# Side-chain replacements in a minibinder against a DUF2268 protein

The target is a DUF2268 domain-containing protein from Alphaproteobacteria.

Target sequence: MGCRSKGGSPRRGRQRLPGAVIPETGTTGEAVRPGLFSLTIDHGTPNFARALRDGDLRRTVAHEAHHGMRMAGPGYGWTLGEALVSEGLAGRFVGHLFDSPPEPWECAVTDAELAANLPDDATLAGAGHDHRAWFFGAGRYPRWLGYTLGYRIVGDWLEADADTGGGAWVDIPAPDVIVAARGRTLPNL

Starting binder: MIEIIVDVYDKDGDEIINIHYNLDKGEFSLSVIDRKKFLPLAKEILENIDESFEEYKKKLEELKKEGFSSEEIDEFLKNIKVKIKKDD

Structure prediction before any mutation:
Amino acid sequence: MGCRSKGGSPRRGRQRLPGAVIPETGTTGEAVRPGLFSLTIDHGTPNFARALRDGDLRRTVAHEAHHGMRMAGPGYGWTLGEALVSEGLAGRFVGHLFDSPPEPWECAVTDAELAANLPDDATLAGAGHDHRAWFFGAGRYPRWLGYTLGYRIVGDWLEADADTGGGAWVDIPAPDVIVAARGRTLPNL
Amino acid sequence: MIEIIVDVYDKDGDEIINIHYNLDKGEFSLSVIDRKKFLPLAKEILENIDESFEEYKKKLEELKKEGFSSEEIDEFLKNIKVKIKKDD
């Protein structure tokens, strides 16, 4: 499993998070479940052809299809813990479908950076968490901390013999996923 | 406006997932209509989307080689629809 920690960021083709996929604010004004997603397409350019050959399109669609399905069930979530699980499930779903390595934002921080920024139970339960800071970085939070942390948390759930058949990928309540990470990714909980 | 529409149906004609790509805006939307059927077929369905875009790319290249203007090409490629029928 490779981590690409140099240079790149989840820019432009995946860099706009439409509000429809952020449940506490992301469904504002929408009646339908699937959100609007940004995909940079410039007709017939080398960038589009390369993105298609590299599988960026299908991985993006898979990630957003997972969010869309979860929105129809337990939702993206309101708390930090719920957001971490929602993003981790989507990322692990992509890897499961295509046997792909983690995306750069899913392996963006070191174990030391994770350990320095682990949330406690009160922080995980916080519905007013600073989503932008946790997932995109601000101040003392490293960029993509939440994506990496969520990816790790859900990885612990998968190793605990999670049933990936049926709808468990989509419907598992966030607290049940977090329980699997206690004493592992979340060692002090 | 160039739009690619991918509609996937089971053998009985019931819709599983639809995806609409708006190439002019660089956006897409999707709806998973039947999660129970989508999940076991997700890898296959999503890999077929790549084929839809490869068909679009090949058609675009053909039209450019034949000397059509950008406006003519946009008209020829308008509202490309892909229907995928799956056995399960």
């Amino acid at each position: 499993m490779g981590c690409r920690s140099k240079g790149g960021s989840p820019r432009r083709g995946r860099q706009r998070l439409p509000g429809a996929v952020i449940p506490e604010t992301g469904t504002t004004g929408e009646a339908v479940r699937p959100g609007l997603f940004s995909l940079t397409i410039d007709h017939g350019t080398p960038n589009f052809a390369r993105a298609l050959r590299d599988g960026d399109l299908r991985r993006t669609v898979a990630h957003e299809a997972h969010h869309g399905m979860r929105m129809a069930g337990p939702g993206y979530g309101w708390t930090l813990g719920e957001a971490l699980v929602s993003e981790g499930l989507a990322g692990r779903f992509v890897g499961h479908l295509f046997d792909s390595p983690p995306e750069p934002w899913e392996c963006a921080v070191t174990d030391a950076e994770l350990a320095a920024n682990l949330p406690d139970d009160a922080t995980l339960a916080g519905a007013g968490h600073d989503h932008r800071a946790w997932f995109f970085g601000a101040g003392r939070y490293p960029r993509w901390l939440g994506y990496t942390l969520g990816y790790r948390i859900v990885g612990d759930w998968l190793e605990a013999d999670a049933d990936t058949g049926g709808g468990a990928w989509v419907d598992i309540p966030a607290p049940d996923v977090i329980v699997a990470a206690r004493g592992r990714t979340l060692p002090n909980l | 406006m160039i739009e690619i529409i991918v509609d996937v149906y089971d053998k009985d004609g019931d819709e599983i997932i639809n995806i609409h790509y708006n190439l002019d805006k660089g956006e897409f939307s999707l709806s998973v209509i039947d999660r129970k059927k989508f999940l076991p077929l997700a890898k296959e369905i999503l890999e077929n989307i790549d084929e839809s875009f490869e068909e679009y790319k090949k058609k675009l290249e053909e039209l450019k080689k034949e000397g059509f203007s950008s406006e003519e090409i946009d008209e020829f490629l308008k509202n490309i629809k892909v229907k995928i029928k799956k056995d399960d």

All structures here are model-generated, and their effects on binding are predicted rather than measured.

## S29I and K57F

Problem: What happens when two polar binder residues become hydrophobic?

Solution: S29I with K57F is predicted to be helpful, and both are carried forward. On the binder's third strand, I29 packs against target L36, where serine only grazed target G35. On its first helix, F57 trades lysine's contact with target A49 for target I41, H43 and F48. Either replacement may help by burying nonpolar surface.

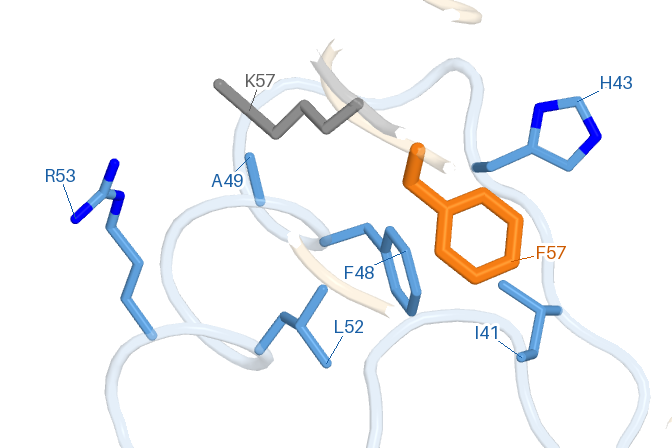
K57F, with the old side chain gray, the new one orange, and target residues including I41, H43 and F48 blue. Dashes in these pictures mark polar contacts in a single prediction; the text follows the consensus of the predictions, so the two can differ.

## G26L, F28L and L60I

Problem: How do two strand replacements and one helix replacement affect the best design so far?

Solution: G26L, F28L and L60I are computed to be favorable and are kept. The binder's third strand shifts its backbone pairing by two residues: position 26 moves from target L39 to I41, position 28 moves from target F37 to L39, and binder L30 now bonds to target F37. This longer pairing plausibly outweighs the contact that position 60 loses with target H43.

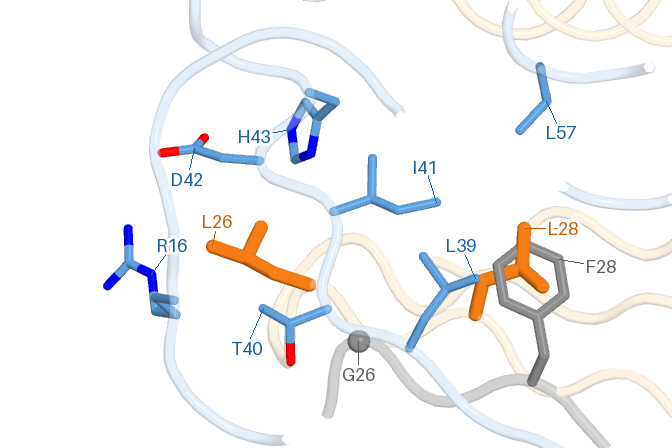
F28L and G26L beside target L39, I41 and D42.

## Y21Q, L30F and R35N

Problem: What follows from introducing two amides and a phenyl ring?

Solution: Y21Q, L30F and R35N are predicted to be very harmful and are discarded. On the binder's second strand, Q21 loses tyrosine's packing and hydrogen bonds with target I41 and H43. On the helix, N35 loses the salt bridge to target D171. Binder F30 adds packing against target F37, apparently too little to compensate.

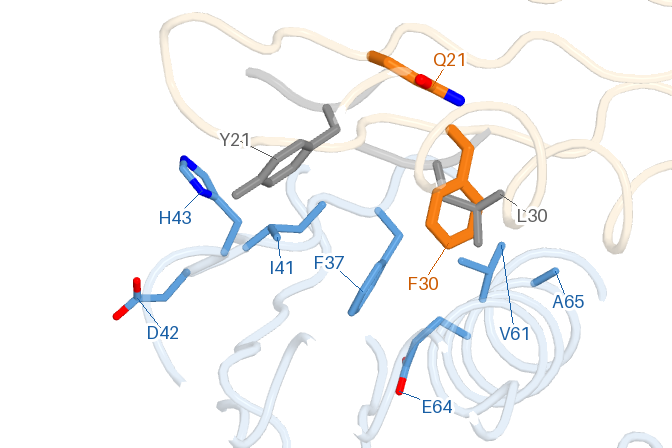
L30F and Y21Q with target F37, I41, H43 and V61.

## L30F and L46M

Problem: Can other hydrophobic residues stand in for two binder leucines?

Solution: L30F with L46M is computed to be strongly unfavorable, so both leucines stay. Binder M46 touches target V61, A62 and F98 as leucine did, while F30 trades target E64 for F37. Binder R35 and E47 lose hydrogen bonds to the target, suggesting that the new shapes nudge the helix.

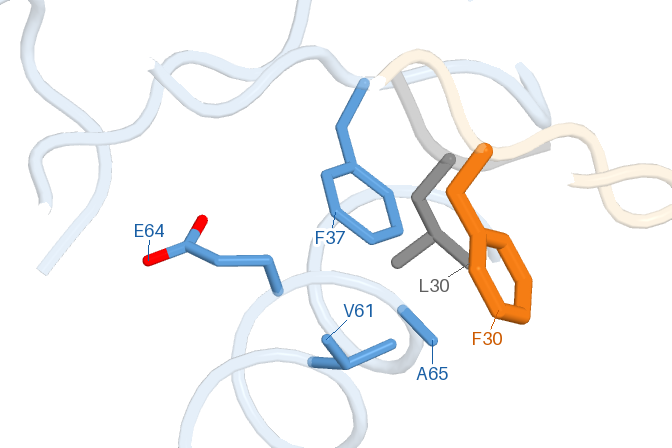
L30F among target F37, V61, E64 and A65.

## L30F, I49M and F53G

Problem: What if the strand gains a ring while the helix loses one and takes a methionine?

Solution: The candidate with L30F, I49M and F53G is predicted to be very harmful and is dropped. Binder F30 and M49 add packing against target F37 and V61, respectively, but G53 gives up most of phenylalanine's contact with target L52 and L57. Glycine probably leaves a gap and may loosen the helix.

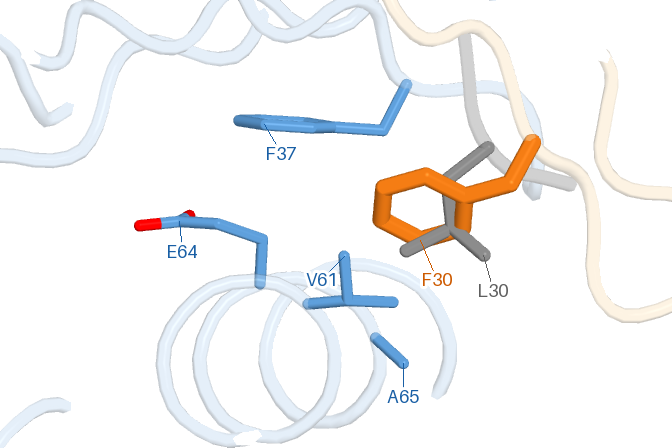
L30F facing target F37, V61 and A65.

## I29Y and E54V

Problem: How does the binder fare with tyrosine on the strand and valine on the helix?

Solution: I29Y and E54V are computed to be strongly unfavorable, and neither is kept. Binder Y29 retains target L36 and adds S38, while V54 still touches target L52. These contacts do not explain the result, though binder R35 and E47 lose hydrogen bonds elsewhere, and valine generally suits helices poorly.

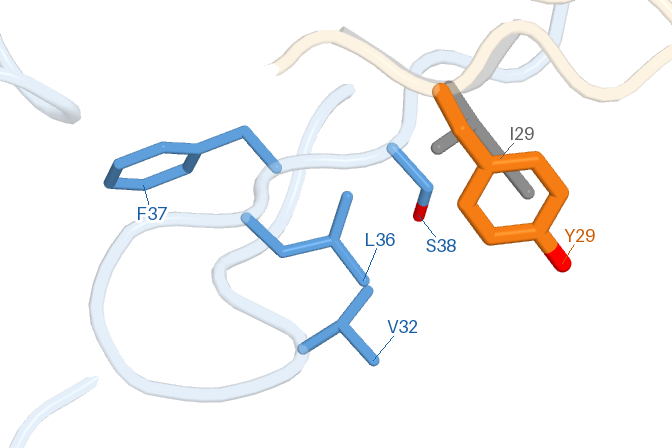
I29Y near target L36 and S38.

## L23K, L26G and L30F

Problem: What comes of turning three leucines into lysine, glycine and phenylalanine?

Solution: Together, L23K, L26G and L30F are predicted to be very harmful and are set aside. In a binder loop, K23 only brushes target H43. Binder G26 keeps its backbone bond but loses target D42, and binder Y21 loses its hold on target H43. This end of the interface appears to loosen, although F30 again reaches target F37.

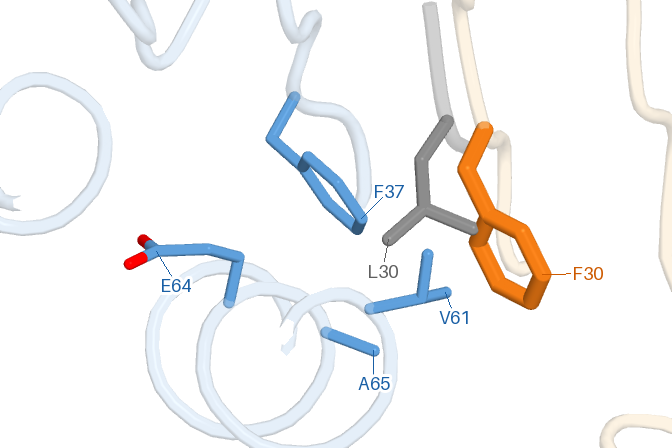
L30F alongside target F37, E64 and A65.

## V32L, R35Y and E47Y

Problem: What happens when two helix charges become tyrosines and a strand valine grows?

Solution: V32L, R35Y and E47Y are computed to be unfavorable, leaving the best design so far unchanged. The binder docks differently: L32 bonds to the backbone of target G166, Y35 hydrogen-bonds to target H96, T164 and W169, and Y47 finds no lasting partner. These contacts seem a poor exchange for the former ones with target M69, D171 and R58.

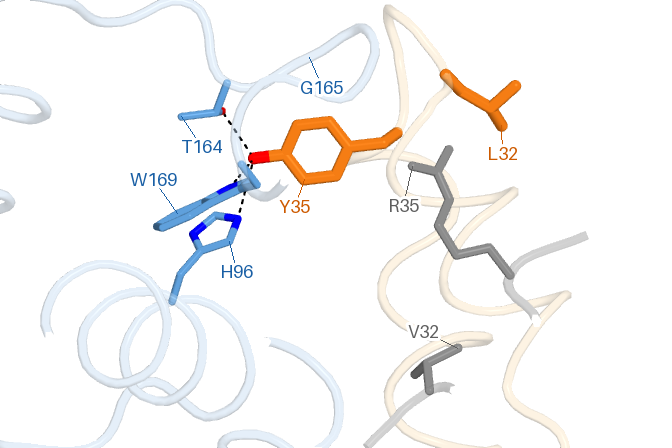
R35Y and V32L near target H96, T164 and W169, with the old binder laid onto the new pose.

## L23K, L26G and V32N

Problem: How do the same lysine and glycine fare beside a strand asparagine?

Solution: L23K, L26G and V32N are predicted to be very harmful and are not retained. Binder K23 still contacts target H43, but G26 again loses target D42. Binder N32 leaves target A65 and M69, a nonpolar patch that probably suits an amide poorly.

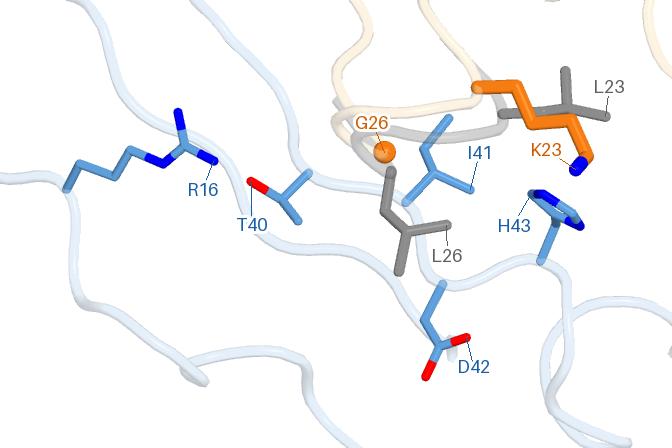
L26G and L23K by target I41, D42 and H43.

## R35W, F38S and D50Y

Problem: What if the helix trades two charges for aromatics, and an aromatic for serine?

Solution: The combination of R35W, F38S and D50Y is computed to be strongly unfavorable and is rejected. Binder W35 touches more residues but cannot form the salt bridge to target D171, and S38 loses target A65. Binder Y50 gives up aspartate's hydrogen bonds to the backbone of target D56, L57 and R58, bonding to target L52 instead. A small carboxylate likely fits the start of that target helix better.

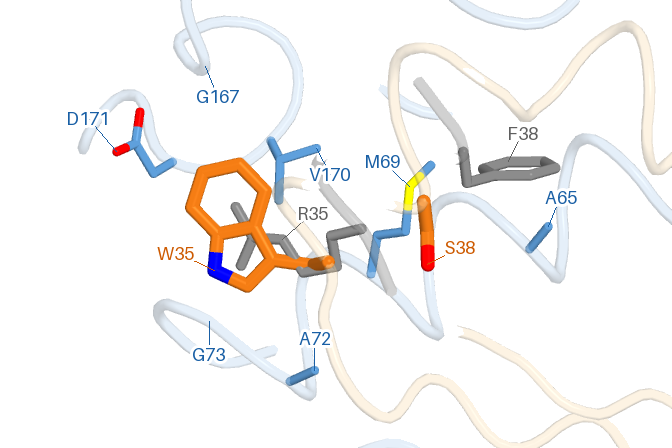
R35W and F38S with target A65, M69, V170 and D171.

## L26G, L28F and R35K

Problem: What results from restoring two starting residues and swapping one positive charge for another?

Solution: L26G, L28F and R35K are predicted to be harmful, so the best design so far stands. The shifted strand pairing survives, and binder F28 adds packing against target L39 and V61, but G26 loses target D42. Binder K35 keeps the salt bridge while losing target V170 and the hydrogen bond to target M69, hinting that arginine offers more than charge.

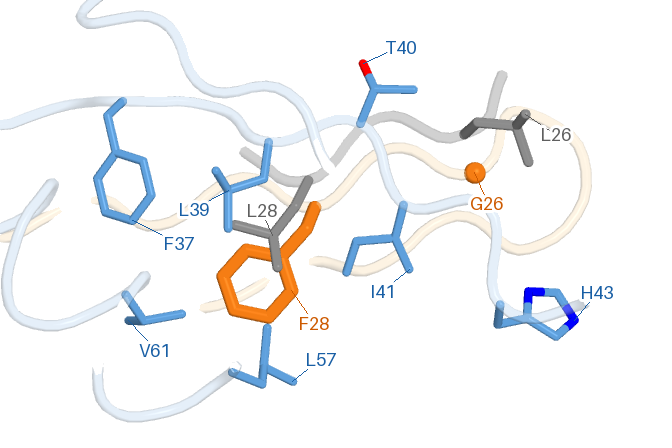
L28F and L26G against target L39, I41 and V61.

## L30M, R35E and L46Y

Problem: How does the interface respond to a methionine, a charge reversal and a tyrosine?

Solution: L30M, R35E and L46Y are computed to be strongly unfavorable and go no further. The binder cannot be placed reliably, so contacts offer no explanation. Possibly E35 repels target D171, or Y46 is too bulky for leucine's site.

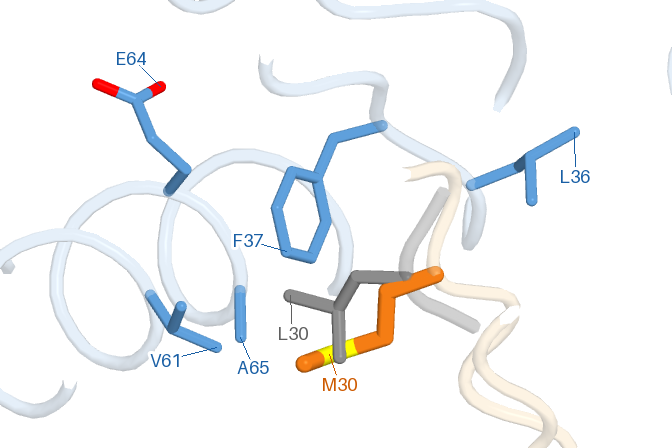
L30M with target F37, V61 and A65.

## L23Y, L30M and V32I

Problem: What does that methionine do alongside a loop tyrosine and a strand isoleucine?

Solution: L23Y, L30M and V32I are predicted to be helpful, and this candidate becomes the best design so far. Binder Y23 adds a backbone hydrogen bond to target H43. Binder M30 packs against target F37 and A65, giving up V61 and E64. Binder I32 keeps target A65 and M69 and gains a backbone bond to target G35. The extended pairing may explain the gain, though no replacement is tested alone.

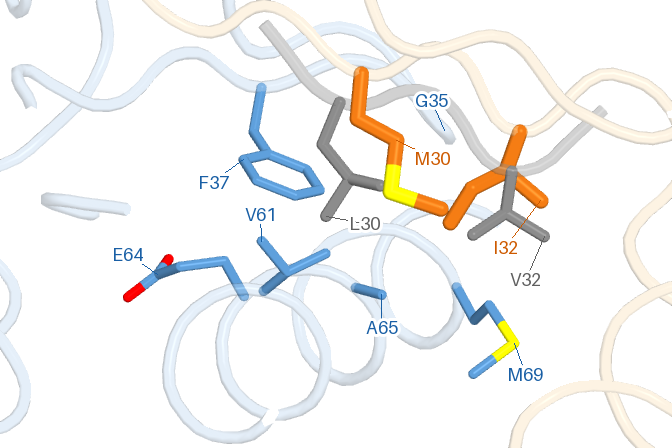
L30M and V32I beside target G35, F37, A65 and M69.

## D24N, S31E and N48Q

Problem: Do polar replacements matter at positions with little or no target contact?

Solution: D24N, S31E and N48Q are computed to be unfavorable and are left out. Binder E31 gains a salt bridge to target R33, while N24 and Q48 make no stable target contact. Binder I32 loses packing against target G35, and I49 against target R58 and V61, which may outweigh the new charge pair.

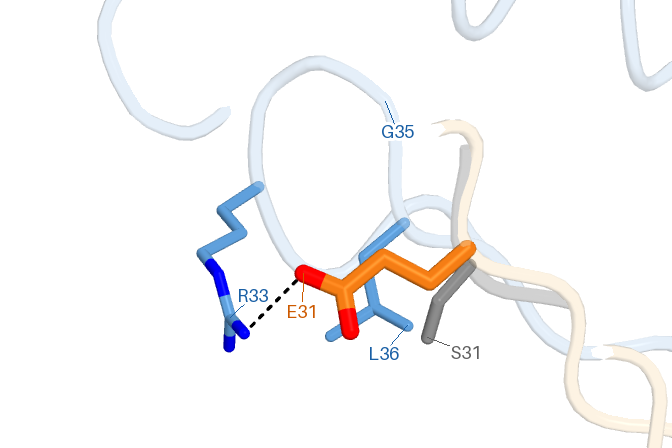
S31E near target R33, G35 and L36.

## L28K, E54F and F57Y

Problem: What is the effect of a strand lysine and two aromatic replacements on the helix?

Solution: L28K, E54F and F57Y are predicted to be very harmful, and none is adopted. No dependable binding arrangement emerges, so any reason is tentative. Binder K28 would put a charge against target L39 and I41, and Y57 a hydroxyl near target F48 and L52, all nonpolar.

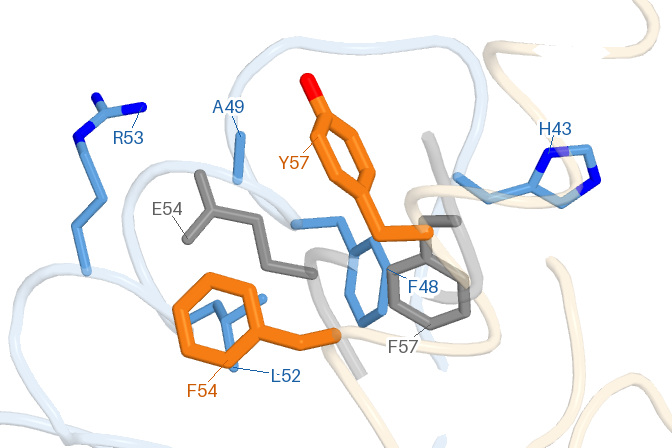
F57Y and E54F with target H43, F48 and L52.

## The resulting design

The best design overall carries L23Y, G26L, F28L, S29I, L30M, V32I, K57F and L60I, a set computed to be strongly favorable relative to the start.

Final sequence: MIEIIVDVYDKDGDEIINIHYNYDKLELIMSIIDRKKFLPLAKEILENIDESFEEYFKKIEELKKEGFSSEEIDEFLKNIKVKIKKDD

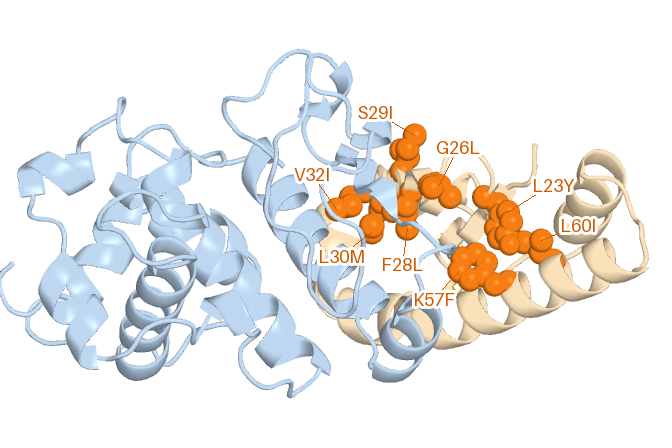
The final complex, with the target pale blue, the binder pale orange, and side chains that differ from the start as orange spheres.

## What this target wants

The predictions favor a binder strand whose positions 26, 28, 30 and 32 pair with the backbone of target I41, L39, F37 and G35. Nonaromatic hydrophobic side chains suit these positions and position 29, while binder Y21 and Y23 cover target H43.

They also favor a hydrophobic helix face: binder F38 and L39 against target M69, L46 against target V61 and F98, I49 and F53 against target L57, and F57 against target F48. Two charged binder residues complete it, R35 pairing with target D171 and D50 bonding to the backbone of target D56 to R58.

The predictions disfavor candidates that replace binder R35 or D50, put phenylalanine at 30, return glycine to 26, or make hydrophobic contact residues tiny or polar. Because replacements always come in groups here, each single-position preference remains an inference.